User: The target is a bacterial cupin type-2 domain-containing protein: MPATTFTNLAKEVDIPDDGTISKTLYQDDRLKVVLFGFAAGQELSEHTAAVPAVLQFLDGEATVTLGGDEFVSQPNTFVHMPANLPHSIAAKKPTRMLLLLLKTPK

The starting nanobody, numbered sequentially along its chain, is: QVQLQESGGGLVQAGGSLRLSCTTSGLTFSISALSWFRQAPGEEREFVGAIILILEATDYADSVKGRFTISRDNAKNTFYLQMNSLKTEDTAVYYCAASTSLDHRRPEKYDYWGQGTQVTVSS

Folding the sequences together gives this model.
Amino acid sequence: MPATTFTNLAKEVDIPDDGTISKTLYQDDRLKVVLFGFAAGQELSEHTAAVPAVLQFLDGEATVTLGGDEFVSQPNTFVHMPANLPHSIAAKKPTRMLLLLLKTPK
Amino acid sequence: QVQLQESGGGLVQAGGSLRLSCTTSGLTFSISALSWFRQAPGEEREFVGAIILILEATDYADSVKGRFTISRDNAKNTFYLQMNSLKTEDTAVYYCAASTSLDHRRPEKYDYWGQGTQVTVSS
């Protein structure tokens, strides 16, 4: 089976002047990969997922909450979250974030 | 065109259970969230819960966590609100809604709404 390759993730989305764009880059029954582009001021309000997830920040700057803790991301910030951890992301600047959902086939 | 229709409302005793249905049509790939809101007389619409489609995630208002569950049946183009351990303060008109925004808790971010279904919880 062929590999799926993106040599420059930042070029896969153009961040809009206002709003949020998302693009599913890869999906199978074990993995879903989504790239987000947030304009400044955009957010993913607090939510939970039933599977573990990874957030990889590519550029920009966002306030991240994780289970009640809070920090501000930088380029190359990596986050692993266990299933069911409440989290939110609020972009302070235009921000690109990669999301990996780590699924178990049923 | 996106259309939403609620059903399943009614009268139920406190401590009881009720399942609401929202039948959908015309959902596009740009729809990012499917949600339930409720409104008691004289109050603003209140977020109840959502499925955030692109994230494969759910979110619930604190007042309903552990009692209400949202689920979806794509084959029937329907999503549900299972309400357990109902309290009199859950009495309201319940609305299903769909949004293209990832800001899923704010009712002003929803362009598509059902007509509402009444839920009355008696003591």

None of these binders has been made or tested, so all structures and binding effects are predictions.

In the binder's CDR2, does mutating isoleucine 52 to leucine and glutamate 56 to glycine weaken its hold?

Expert: Yes, the predicted hold is weaker. Neither this candidate nor the start has a reliable pose, so contacts cannot say why.

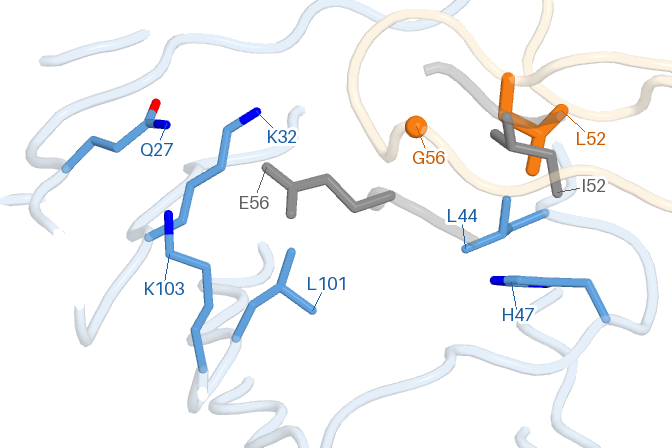
Isoleucine 52 to leucine and glutamate 56 to glycine, with old side chains gray, new ones orange and target residues, including Lys32 and His47, blue. Each close-up shows one of several predicted models, with close polar atoms joined by dashes; the discussion ignores those that don't recur across predictions.

User: How do isoleucine 54 to tyrosine and leucine 55 to valine look?

Expert: Poor; predicted binding deteriorates. One CDR2 side chain grows and its neighbor shrinks, but their placement is uncertain.

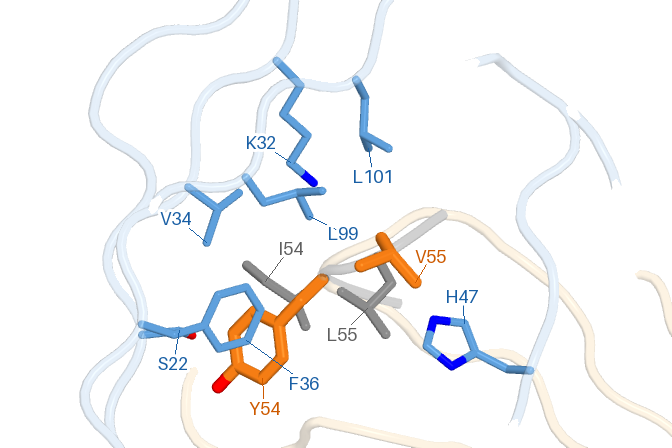
Isoleucine 54 to tyrosine and leucine 55 to valine, with target Val34 and Phe36.

User: Would isoleucine 54 to valine with leucine 55 to histidine be a step backward?

Expert: Yes, modelled binding worsens. The pair becomes less hydrophobic, though no dependable pose links that to the loss.

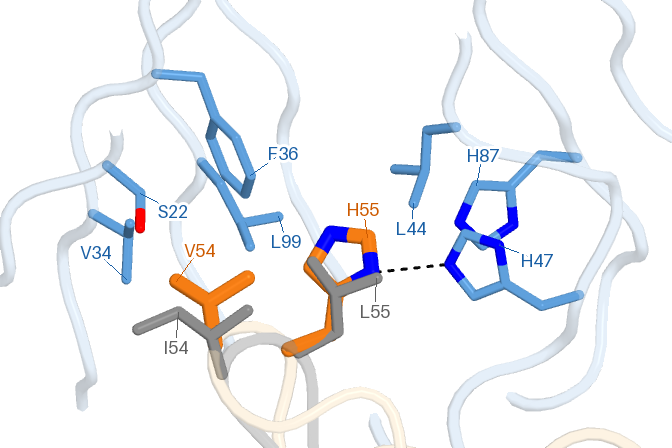
Isoleucine 54 to valine and leucine 55 to histidine, with target Val34, Phe36 and Leu44.

User: Do threonine 58 to alanine and aspartate 59 to asparagine loosen the hold?

Expert: No, the predicted hold is about the same. CDR2 loses a hydroxyl and a charge, and the pose stays unresolved.

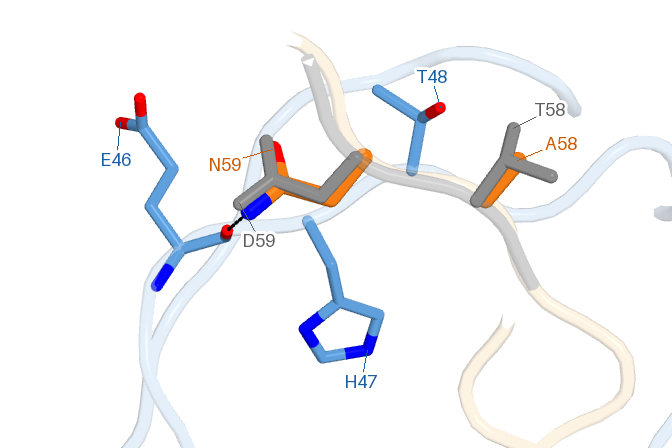
Threonine 58 to alanine and aspartate 59 to asparagine, with target Glu46, His47 and Thr48.

User: How about isoleucine 52 to glutamate with leucine 102 to lysine?

Expert: Poor; computed binding declines. Charges replace hydrophobic side chains in CDR2 and CDR3, again without a trustworthy pose.

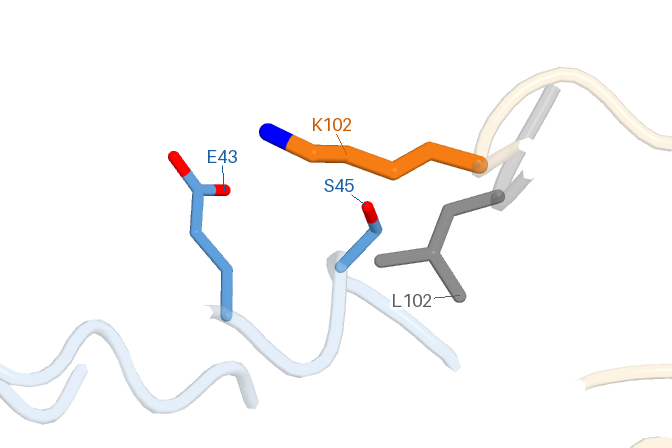
Leucine 102 to lysine, with the old binder laid onto the new pose beside target Glu43 and Ser45.

User: Would isoleucine 52 to valine and isoleucine 54 to proline set the binder back?

Expert: Yes, predicted binding worsens. Proline restricts the backbone, but the uncertain pose leaves the cause open.

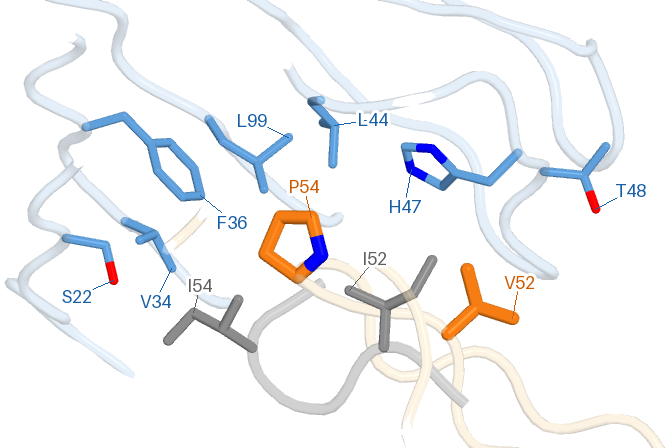
Isoleucine 52 to valine and isoleucine 54 to proline, with target Val34, Phe36 and His47.

User: Does leucine 55 to lysine alone reduce the hold?

Expert: Yes, the predicted hold is reduced. This suggests position 55 prefers a hydrophobic side chain to a positive charge, though no reliable contacts confirm it. The start remains the working design.

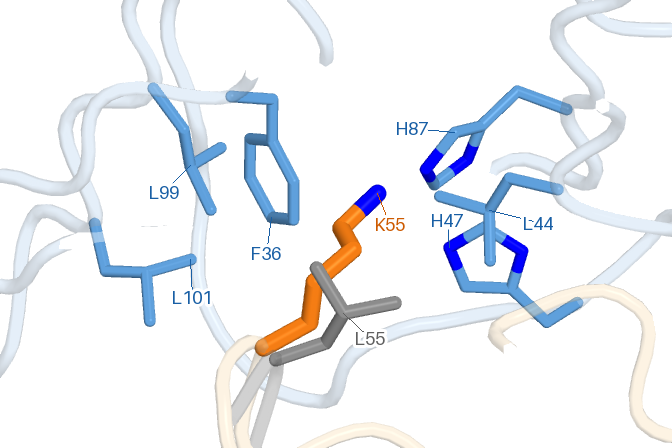
Leucine 55 to lysine, with target Phe36, Leu44 and Leu99.

User: How do leucine 53 to glutamate and histidine 104 to phenylalanine look?

Expert: Very promising: predicted binding improves greatly, and both mutations enter the working design. A confident pose now appears. Glu53 in CDR2 makes a backbone hydrogen bond to target Lys32. Phe104 in CDR3 makes one to target Ser45 and packs against that serine and His47. Its nonpolar ring plausibly suits this surface, but neither mutation can be credited alone.

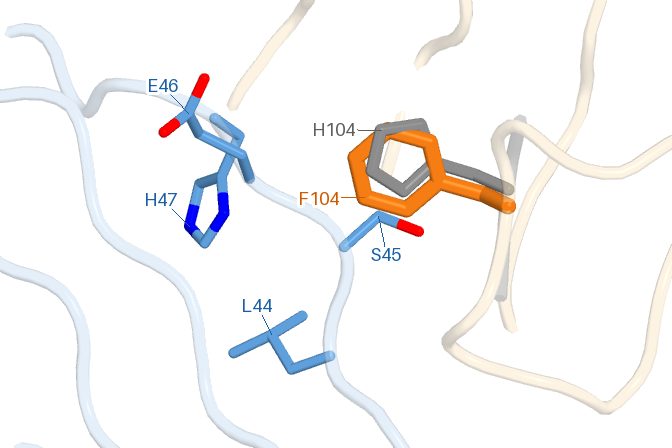
Histidine 104 to phenylalanine, with target Ser45 and His47.

User: Would isoleucine 54 to valine with arginine 105 to glutamate be a step backward?

Expert: Yes, modelled binding worsens. Val54 keeps isoleucine's backbone bond to target Lys32 and its packing on Val34 and Phe36. Arg105 lies against target Ser45 and hydrogen-bonds to it and to the Glu46 backbone, whereas Glu105 only grazes them. Those lost contacts, and a negative charge near target Glu46, may explain the decline.

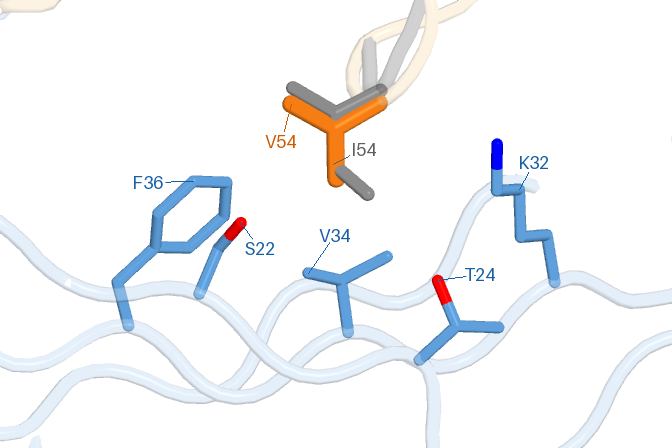
Isoleucine 54 to valine, with target Lys32, Val34 and Phe36.

User: Do leucine 55 to serine and aspartate 59 to threonine weaken the hold?

Expert: Yes, the predicted hold is far weaker. Leu55 rests on target Phe36, Leu44 and His47, while the small, polar serine merely brushes Leu101. Thr59 meets target His47 as aspartate does, so lost hydrophobic packing at 55 is the likelier cause. Binder Ile52 gains contact with that histidine, but Glu53 and Glu56 lose contacts at target Lys32 and Gln27.

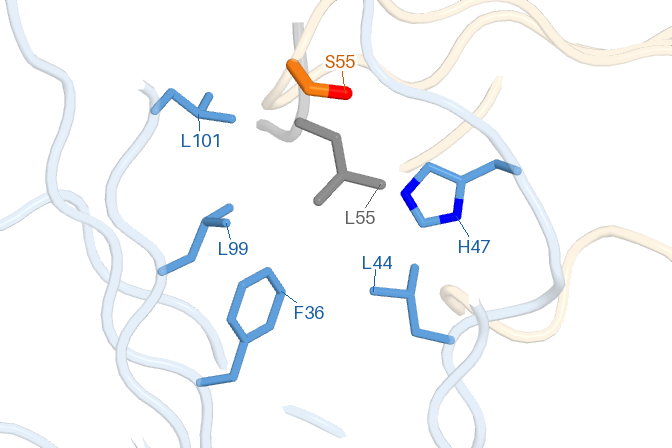
Leucine 55 to serine, with target Phe36, Leu44 and His47.

User: How does serine 32 to glutamine look in CDR1?

Expert: Promising: predicted binding improves, so it joins the working design. Serine has no lasting target contact. The longer glutamine hydrogen-bonds to target Ser22 and the Thr20 backbone, apparently reaching a polar patch that serine cannot. Binder Ile54 also gains packing on that Ser22.

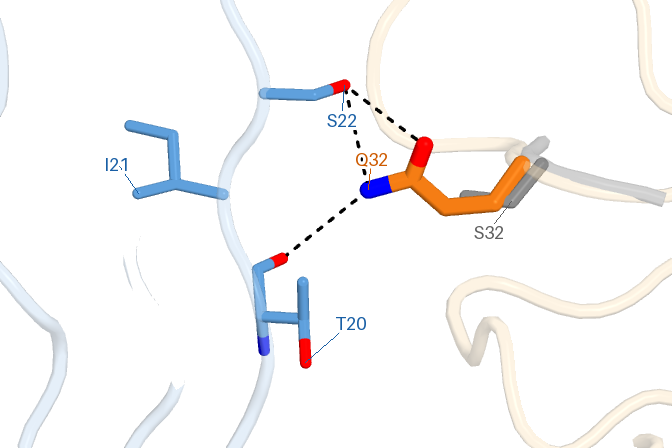
Serine 32 to glutamine, with target Thr20, Ile21 and Ser22.

User: Would glutamate 56 to leucine be a step backward?

Expert: Yes, computed binding worsens. Glu56 forms salt bridges with target Lys32 and Lys103, hydrogen-bonds to Gln27, and packs on Lys32 and Leu101. Leucine packs on Leu101 and both lysines but makes none of the polar bonds, suggesting that this positive patch needs more than packing.

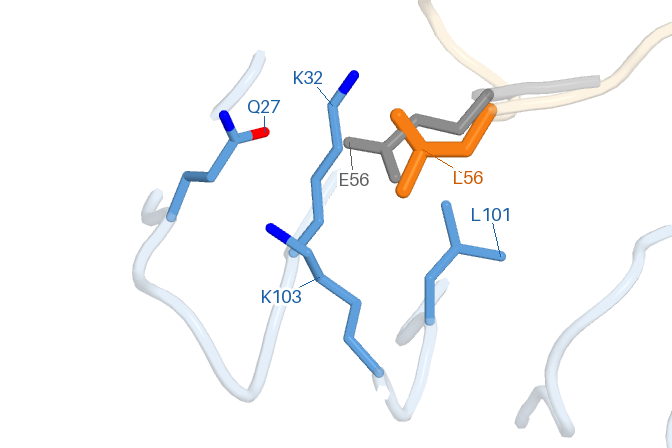
Glutamate 56 to leucine, with target Gln27, Lys32, Leu101 and Lys103.

User: Does isoleucine 54 to valine with arginine 105 to lysine reduce the hold?

Expert: No, the predicted hold becomes firmer, and the working design takes both. Val54 gives up target Ser22 but retains Lys32, Val34 and Phe36. In this background Arg105 only packs on target Ser45; lysine does that and hydrogen-bonds to the Glu46 backbone. Binder Leu102 also picks up target Thr20. Valine's different outcomes with glutamate and lysine suggest that a positive charge suits 105, although the backgrounds differ.

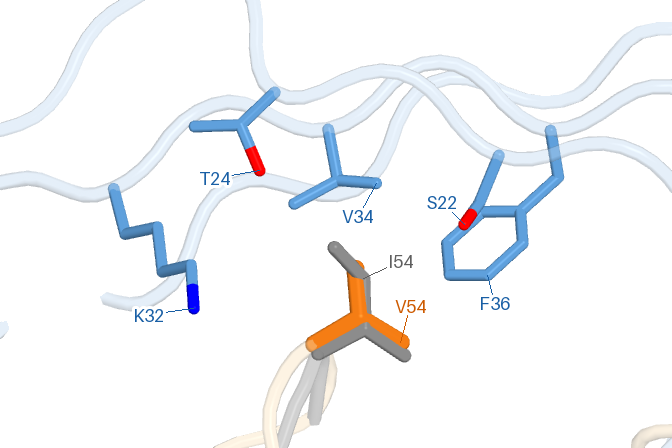
Isoleucine 54 to valine, with target Ser22, Val34 and Phe36.

User: How do phenylalanine 104 to threonine and lysine 105 to glutamine look?

Expert: Very poor; predicted binding deteriorates sharply. Thr104 keeps the backbone bond to target Ser45 but loses the ring's packing on Ser45 and His47. Gln105 scarcely reaches target Ser45 and Glu46. Binder Leu102 loses target Thr20, while Leu55 gains Leu44. Backbone bonding alone seems insufficient along this target loop, though the two mutations' effects cannot be separated.

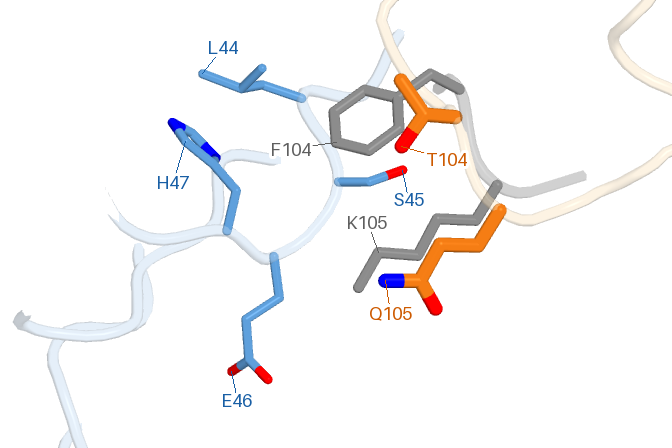
Phenylalanine 104 to threonine and lysine 105 to glutamine, with target Ser45, Glu46 and His47.

User: Would glutamate 56 to tryptophan with alanine 57 to aspartate be a step backward?

Expert: Yes, modelled binding is much worse. Tryptophan spreads over target Gln27, Leu31, Lys32, Leu101 and Lys103, but forfeits glutamate's salt bridges and hydrogen bond. Asp57, like alanine, hardly meets the target loop around His47. As with leucine at 56, bulk appears to be no substitute for charge, though aspartate may also contribute.

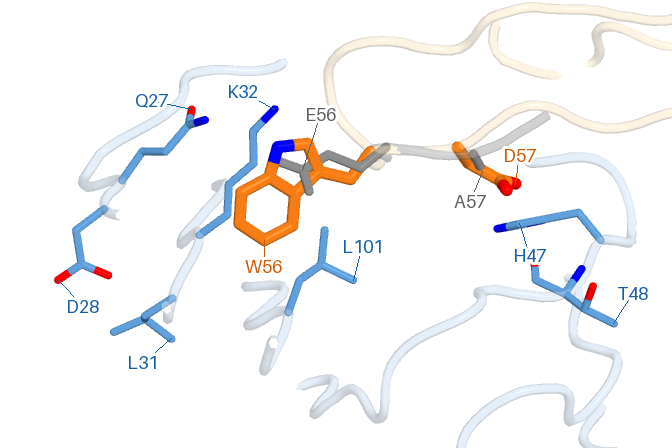
Glutamate 56 to tryptophan and alanine 57 to aspartate, with target Gln27, Lys32 and His47.

User: Do glutamine 32 to histidine and alanine 57 to valine loosen the hold?

Expert: No, the predicted hold tightens, and both are carried forward. His32 drops the bond to the target's Thr20 backbone, keeps the one to Ser22, and packs along Thr20, Ile21 and Ser22. Val57 settles against target His47 and Ala49, a loop that alanine only skims. The added packing at either site may outweigh binder Leu55 and Asp59 losing contact with target His47.

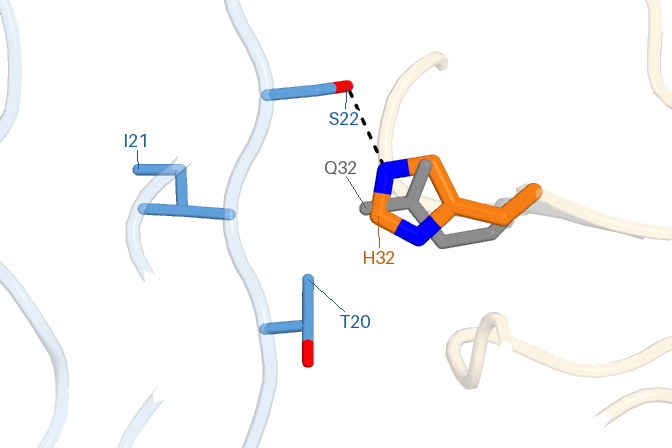
Glutamine 32 to histidine, with target Thr20, Ile21 and Ser22.

User: How does leucine 102 to methionine look?

Expert: Unremarkable, with predicted binding about unchanged, so leucine stays. Both pack on target Phe36, Phe38 and Leu44 and pair backbone to backbone with Ser45. Methionine loses a further backbone bond to that serine, while binder Leu55 regains target His47. This hydrophobic patch seems to accept either side chain.

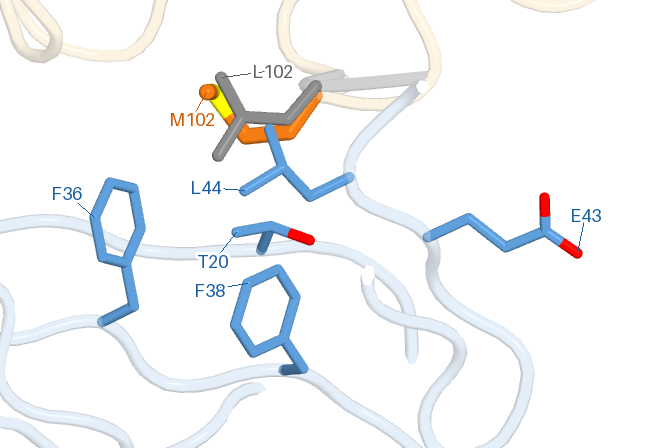
Leucine 102 to methionine, with target Phe36, Phe38 and Leu44.

User: Which design is best overall?

Expert: The working design carrying His32, Glu53, Val54, Val57, Phe104 and Lys105 is predicted to bind far better than the start, with a confidently modelled interface. Its sequence is: QVQLQESGGGLVQAGGSLRLSCTTSGLTFSIHALSWFRQAPGEEREFVGAIIEVLEVTDYADSVKGRFTISRDNAKNTFYLQMNSLKTEDTAVYYCAASTSLDFKRPEKYDYWGQGTQVTVSS

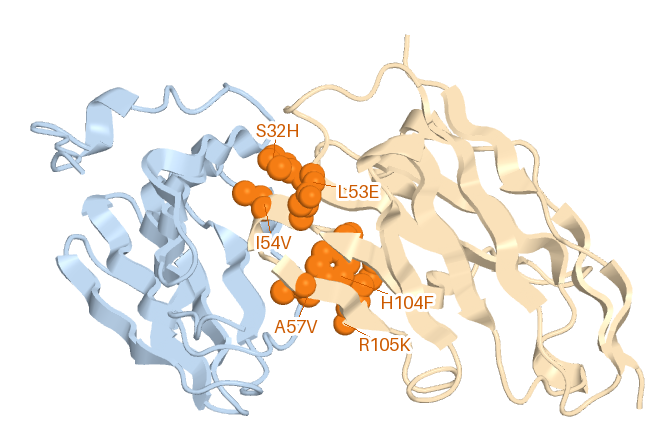
The final complex, with the target pale blue, the binder pale orange and side chains that differ from the start as orange spheres.

User: What does this target want from a binder?

Expert: The predictions favor hydrophobic side chains at binder positions 54, 55 and 102, around target Phe36, with polar bonds flanking them. In CDR2, they favor glutamate at 56 between target Lys32 and Lys103, backbone bonds from 53 and 54 to that Lys32, and valine at 57 against target His47 and Ala49. In CDR1, position 32 benefits from a polar side chain that reaches target Ser22.

In CDR3, binder Leu102 and Asp103 pair with the target's backbone at Ser45 and Glu43, although the aspartate sits near that glutamate's like charge. An aromatic ring at 104 and lysine at 105 complete the predicted grip on target Ser45 through His47.

The predictions argue against polar or charged residues at 55, trading the charge at 56 for bulk, and, on evidence from paired mutations, a small side chain at 104 or glutamate or glutamine at 105.